Biochemist: A tryptophan sits among arginines on a helix of our target, the FAD:protein FMN transferase from Demequina, facing a 67-residue minibinder.

Target: MIVSAHAMAMDFTLDVDDSVDEQLLRETMLHVERDLTWADSVFSTFKADSCVSRLGRGEIAVADCPPAVEQVLDLCAEYSESTANAFTAIRDGGQIDPTGIVKTWAMDRVRWRLDALQARGWLWGCAGDAMVSGIGPEAGRAWRVGIAHPEDRFRSVGAIELGRGRTAIATSGTSIHGDHIWTTTGGAPWYVQASVVGDDLIACDAWATAIVAGGESVALAAQEHGMDVLALRMVDGQVVADRSPGWRWAA

Starting binder: MLERELQLLFRGYVRVRVHREDGKYHVTLTLDPDDDFDALDVLLIKRALERFFGRNYDEDFDFEIRR

Folding the sequences together gives this model.
Amino acid sequence: MIVSAHAMAMDFTLDVDDSVDEQLLRETMLHVERDLTWADSVFSTFKADSCVSRLGRGEIAVADCPPAVEQVLDLCAEYSESTANAFTAIRDGGQIDPTGIVKTWAMDRVRWRLDALQARGWLWGCAGDAMVSGIGPEAGRAWRVGIAHPEDRFRSVGAIELGRGRTAIATSGTSIHGDHIWTTTGGAPWYVQASVVGDDLIACDAWATAIVAGGESVALAAQEHGMDVLALRMVDGQVVADRSPGWRWAA
Amino acid sequence: MLERELQLLFRGYVRVRVHREDGKYHVTLTLDPDDDFDALDVLLIKRALERFFGRNYDEDFDFEIRR
Repeated sequence: MIVSAHAMAMDFTLDVDDSVDEQLLRETMLHVERDLTWADSVFSTFKADSCVSRLGRGEIAVADCPPAVEQVLDLCAEYSESTANAFTAIRDGGQIDPTGIVKTWAMDRVRWRLDALQARGWLWGCAGDAMVSGIGPEAGRAWRVGIAHPEDRFRSVGAIELGRGRTAIATSGTSIHGDHIWTTTGGAPWYVQASVVGDDLIACDAWATAIVAGGESVALAAQEHGMDVLALRMVDGQVVADRSPGWRWAA
Repeated sequence: MLERELQLLFRGYVRVRVHREDGKYHVTLTLDPDDDFDALDVLLIKRALERFFGRNYDEDFDFEIRR
């Protein structure tokens, strides 16, 4: 069964085993959508009354926000440290903008609701970001996830499998986020897109963003942190892929 | 140890306290009073605990969900 929640101007899709009670699934997805909508109300920099916007104007302190705000900011600080500031939640001018991980953080935050469905397996995704549990839709198969072409989101550069080994993938690129990825050196990014595979969707997202912003040295650091990397650059109009040794395409 | 694992399971949605008495674990899950929890949320919490503990859910544990 495939169901969706709409929040943050995006569709979040659950592909789940057909043995799950359909009414329980629909009611659970209403609660998932409520929680995603709540996360947007707290963290959106486009909403003047969000906690992040009010915090940025000095109207409230972190202690006046839901505990989730401090949790997200602490995660951003951890990823800034581990990526040598290639990932950052600080814009030019010193403004706090944690939106680089809010989507995947919110996706992870509702996971316990998906686990409560007691399905044999599921895939939980939004755009190029996905996490999985259990077995795929065909008996004994992993979950198959395609990776978008950097210049055309409706084309694929290939697919990977999740579930038998790694459980998460995140993809970031200059055409996907627009203003959300900014380089640590102020120059054009070396990579136009990065995909990171691991077991923590939030980490995959932060590191995919960091690789686009910080280039080859950050891609190598992600591997040292136990993640598999696909990083794409443009050479003479052609897509050129750099893969970590552990990166495995689906057959 | 158990308290931390259960708090991580629920991603901070509930505060967990564990007390052991007479060889059995008494687990209190306190809902944030500012959250709009309903009967489905309580059902989902119980189902998540069942999945996490499996066969030992009713034998070794006594769960209380409160506001």

Structural biologist: That is the target's Trp112. Every structure and binding change we discuss is a model's prediction, not an observation.

Biochemist: The first step changes the binder's arginine 11 to asparagine, tyrosine 13 to leucine, leucine 44 to arginine and isoleucine 45 to leucine. Worth it?

Structural biologist: Probably not; predicted binding falls sharply, with no reliable pose. Originally, Arg11 forms a salt bridge with the target's Asp108, Tyr13 hydrogen-bonds to its Asp35 and Arg109, and Leu44 and Ile45 rest against its Trp112. No single replacement can be blamed.

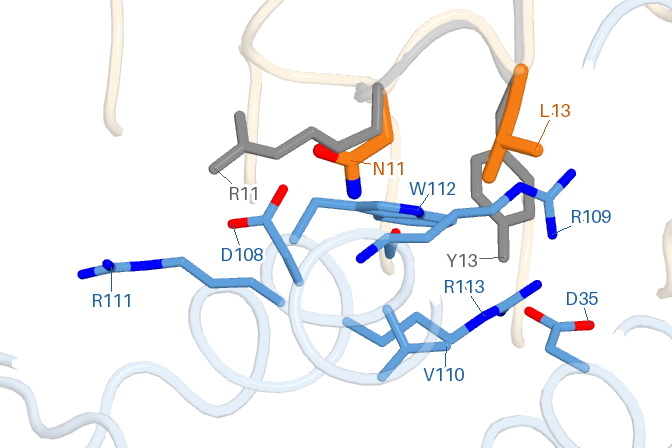
Arginine 11 to asparagine and tyrosine 13 to leucine, overlaid on the earlier pose near the target's Asp35, Asp108 and Arg109, with old side chains gray, new ones orange and target residues blue. Here and below, any dashes link polar atoms that lie close in one sampled model; only those that persist from model to model count as bonds in the text.

Biochemist: Does changing the binder's aspartate 35 to methionine weaken predicted binding?

Structural biologist: No, predicted binding improves, making this the working design. The loop aspartate has no steady partner, and methionine only grazes the target's Arg109. The binder's Ala48 also settles against the target's Ala116, but these contacts hardly explain the gain.

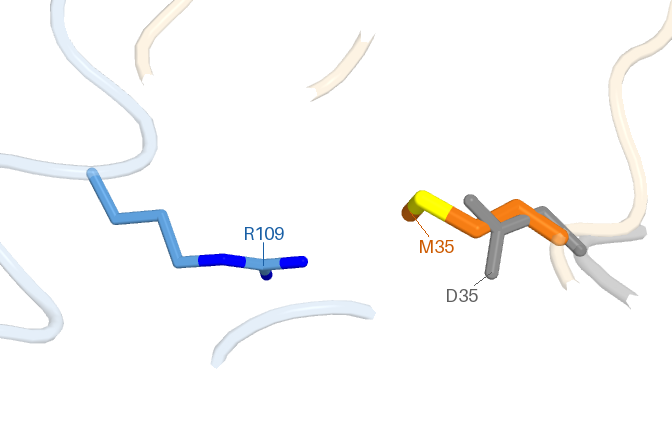
Aspartate 35 to methionine, beside the target's Arg109.

Biochemist: Is arginine 51 to glycine predicted to be tighter or looser?

Structural biologist: Looser, by prediction, so arginine stays. From the binder's second helix, it makes a salt bridge to the target's Asp115 and a hydrogen bond to Ser133. Glycine merely brushes the target's Gln118, and the binder's Ala48 loses its contact. Glycine probably covers too little surface and may loosen the helix.

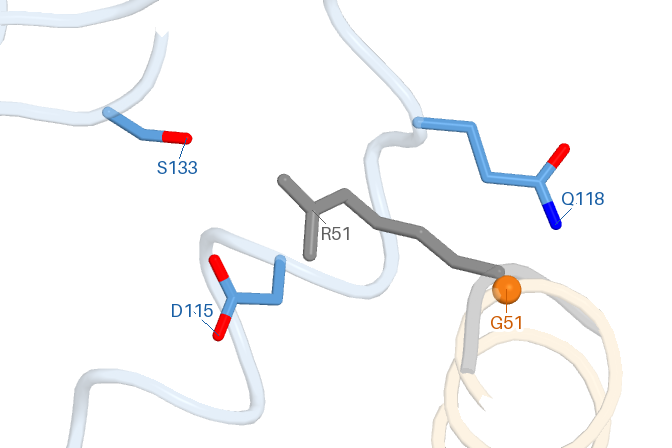
Arginine 51 to glycine, near the target's Asp115, Gln118 and Ser133.

Biochemist: Would arginine 11 to valine be worth keeping?

Structural biologist: No, computed binding declines steeply, and no dependable pose emerges. Valine cannot reproduce arginine's salt bridge and hydrogen bond to the target's Asp108, which may matter in this version of the binder.

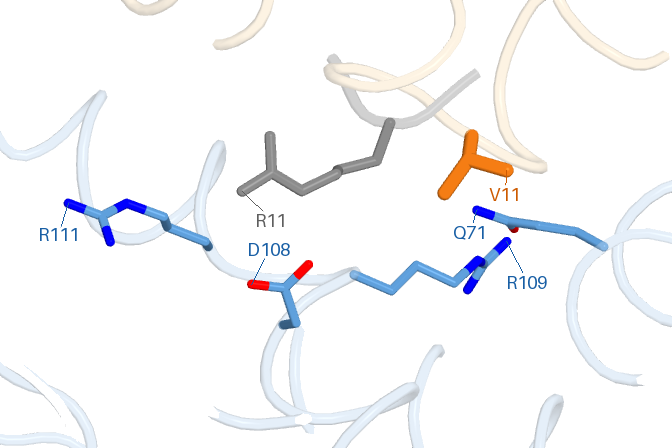
Arginine 11 to valine, near the target's Asp108 and Arg109.

Biochemist: How about leucine 40 to phenylalanine, leucine 44 to glutamine, arginine 51 to phenylalanine and tyrosine 57 to serine?

Structural biologist: A gain is predicted, and all four enter the working design. Phe40 extends leucine's contact with the target's Glu27 and His31 to Leu24 and Thr28. Gln44 keeps leucine's packing while adding hydrogen bonds to the target's Thr28 and Arg113. Phe51 gives up the salt bridge and lies against the target's Asp115 and Gln118. Position 57 has no steady contact either way. The credit belongs to the set.

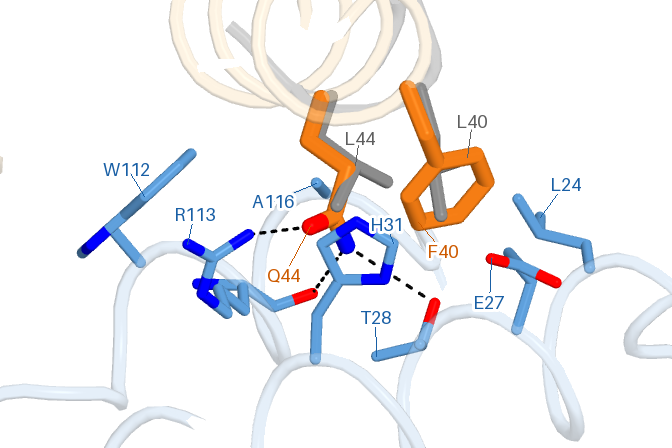
Leucine 44 to glutamine and leucine 40 to phenylalanine, with the target's Leu24, Thr28, His31 and Arg113.

Biochemist: Is it predicted to bind less well with aspartate 36 to asparagine, aspartate 38 to serine, phenylalanine 40 to methionine and phenylalanine 51 to glutamate?

Structural biologist: Yes, far less well in the prediction, which finds no trustworthy pose. The binder's Asp38 hydrogen bond to the target's His31 is at risk, both rings go, and Glu51 could repel the target's Asp115. These effects can't be separated.

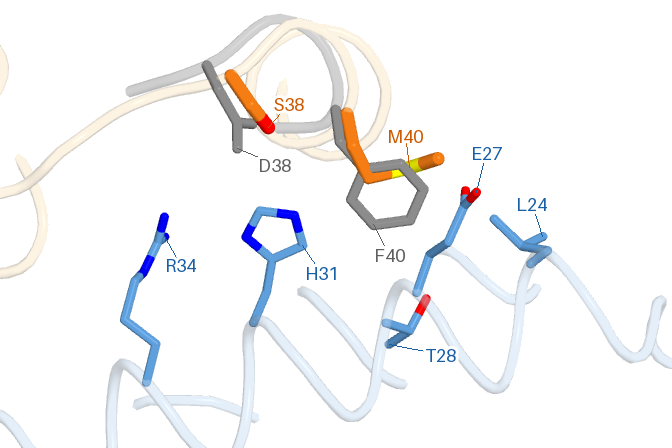
Phenylalanine 40 to methionine and aspartate 38 to serine, near the target's Glu27, His31 and Arg34.

Biochemist: Phenylalanine 51 to methionine alone: is the modelled binding tighter or looser?

Structural biologist: Neither; predicted affinity roughly matches, and phenylalanine stays. Methionine drops the contact with the target's Asp115 but still meets Gln118, suggesting a ring is optional here.

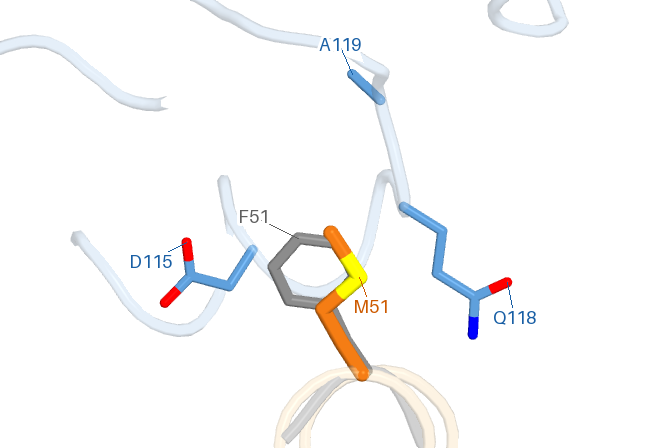
Phenylalanine 51 to methionine, beside the target's Asp115 and Gln118.

Biochemist: Would we keep phenylalanine 10 to tryptophan, tyrosine 13 to isoleucine, methionine 35 to alanine and arginine 47 to serine?

Structural biologist: No, modelled binding drops heavily, leaving the pose uncertain. In the working design, Phe10 and Tyr13 lean on the target's Trp112, while Arg47 hydrogen-bonds to the target's backbone at Ala116 and Leu117. Serine probably can't reach that far, and isoleucine lacks tyrosine's hydroxyl, but the cause is unresolved.

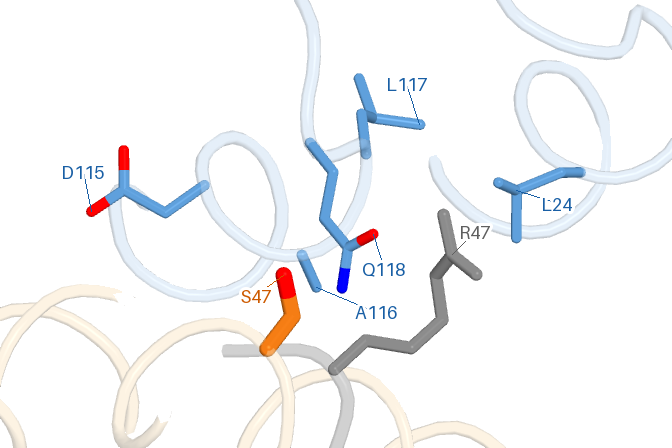
Arginine 47 to serine, overlaid on the earlier pose near the target's Ala116, Leu117 and Gln118.

Biochemist: Is arginine 11 to valine worth it in the current working design?

Structural biologist: Not for binding; little change is expected, so arginine remains. Valine trades the bridge to the target's Asp108 for packing on Gln71, while the binder's Gly12 gains a backbone hydrogen bond to the target's Arg109. Perhaps the four replacements adopted since the earlier attempt make the bridge dispensable.

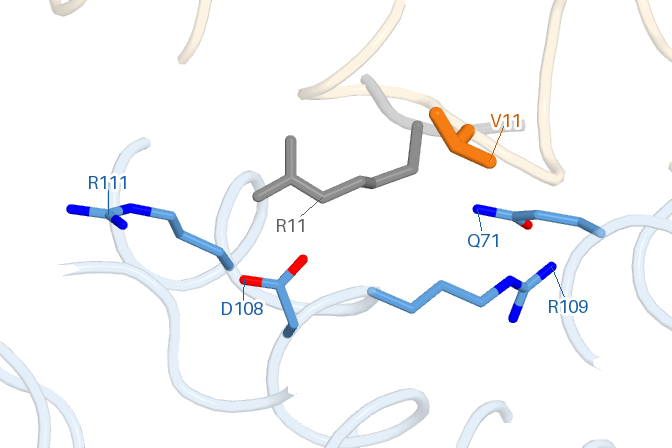
Arginine 11 to valine, near the target's Gln71, Asp108 and Arg109.

Biochemist: Does computed binding suffer with tyrosine 13 to tryptophan, phenylalanine 40 to leucine, alanine 48 to glutamate and phenylalanine 51 to tryptophan?

Structural biologist: Yes, severely, the model predicts, and it offers no convincing pose. Tryptophan may not fit Tyr13's spot among the target's Asp35, Arg109 and Trp112, and glutamate could crowd the target's Ala116 where Ala48 sits. Neither is tested alone.

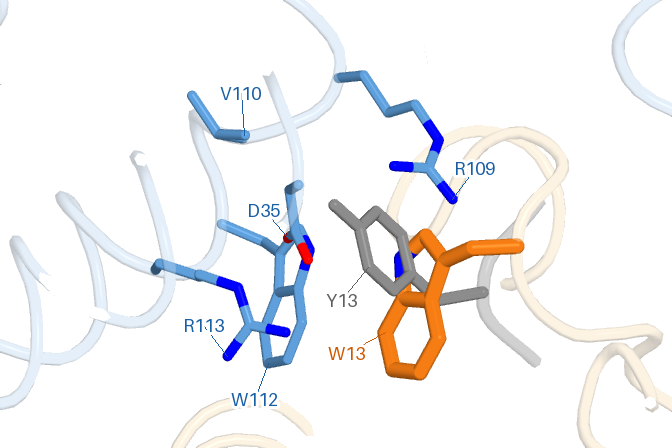
Tyrosine 13 to tryptophan, among the target's Asp35, Arg109 and Trp112.

Biochemist: Is binding expected to be tighter or looser with glutamine 44 to asparagine?

Structural biologist: About the same by prediction, so we retain glutamine. The shorter amide loses the hydrogen bond to the target's Thr28, yet still bonds to Arg113 and packs against Trp112 and Ala116, which apparently suffices.

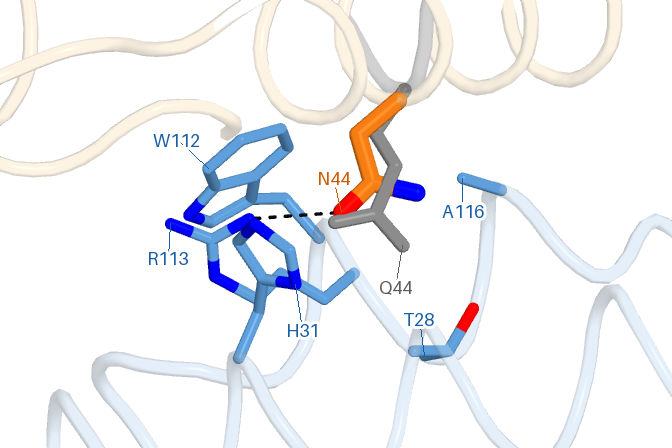
Glutamine 44 to asparagine, near the target's Thr28, Trp112 and Arg113.

Biochemist: Is isoleucine 45 to alanine worth adopting?

Structural biologist: Yes, predicted binding improves, and it joins the working design. Alanine hardly reaches the target's Trp112, where isoleucine packs, but the binder's Phe37 now meets that ring. Binder Gly12 hydrogen-bonds to target Arg109, and binder Asp32 meets target Pro67, although Arg11 and Asp38 lose some packing. The smaller side chain may let the binder's loops settle closer.

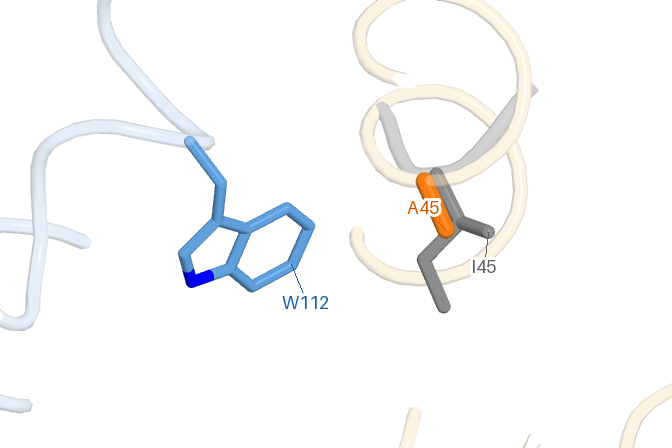
Isoleucine 45 to alanine, beside the target's Trp112.

Biochemist: Is glycine 12 to isoleucine worthwhile?

Structural biologist: Probably not; binding is predicted to fall, so glycine stays. Isoleucine packs against the target's Ala68 and Gln71, but glycine's backbone hydrogen bonds to Gln71 and Arg109 disappear, as does the binder's contact with Pro67. A branched side chain plausibly displaces this loop.

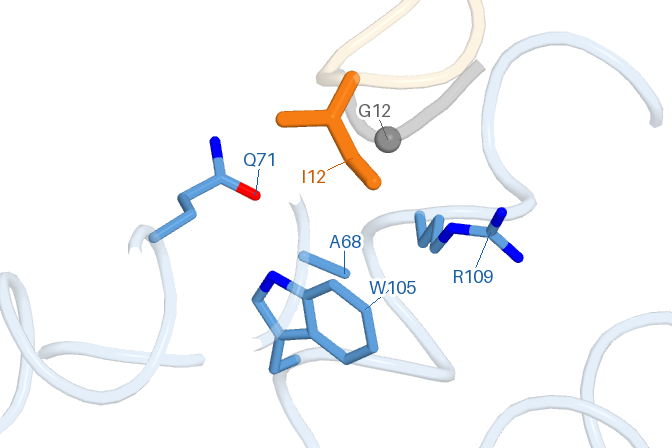
Glycine 12 to isoleucine, near the target's Ala68, Gln71 and Arg109.

Biochemist: Is the valine 14 to tyrosine variant predicted to bind less well?

Structural biologist: Yes, in the model, so we leave it out. This strand valine has no steady target contact. Tyrosine only skims the target's Trp112, and the binder's Phe37 loses its contact there, suggesting crowding.

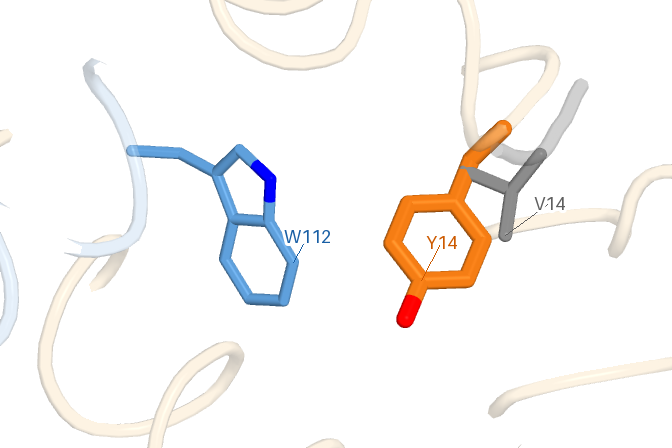
Valine 14 to tyrosine, beside the target's Trp112.

Biochemist: And is aspartate 36 to glutamate predicted to be tighter or looser?

Structural biologist: Neither; computed affinity is essentially unchanged, and aspartate stays. Neither loop side chain engages the target steadily.

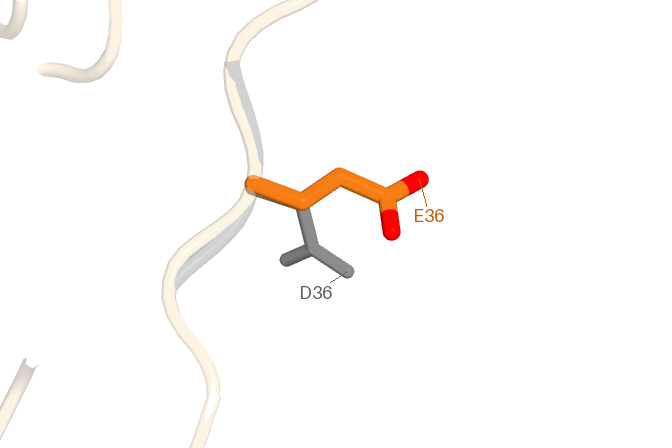
Aspartate 36 to glutamate, with no target residue close enough to draw.

Biochemist: Which design is best overall?

Structural biologist: The one carrying Met35, Phe40, Gln44, Ala45, Phe51 and Ser57. It is predicted to bind far better than the start, with a confidently modelled interface.

Final binder: MLERELQLLFRGYVRVRVHREDGKYHVTLTLDPDMDFDAFDVLQAKRALEFFFGRNSDEDFDFEIRR

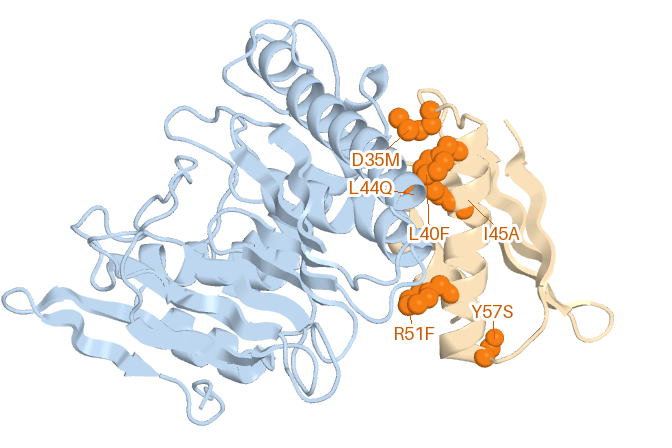
The final complex, with the target pale blue, the binder pale orange and side chains that differ from the start as orange spheres.

Biochemist: So what does this target want?

Structural biologist: The predictions favor surrounding its Trp112 with nonpolar surface from the binder's Leu9, Phe10, Tyr13, Phe37 and Ala48, with a small residue at 45 and glycine at 12 for backbone hydrogen bonds. The best design also places a ring at 40 against the target's Leu24 and His31, an amide at 44 toward its Arg113, and phenylalanine at 51 against its Gln118, where methionine serves equally.

Among contacts never tested alone, the binder's Asp38 and Asp41 pair with the target's Arg34, Asp41 also with Arg113, and the binder's Arg47 bonds to the target's backbone. The need for Arg11 depends on the surrounding design. The predictions argue against glycine at 51, bulk at 12 and tyrosine at 14, and suggest caution with Tyr13, since every set of replacements that changes it loses a reliable pose.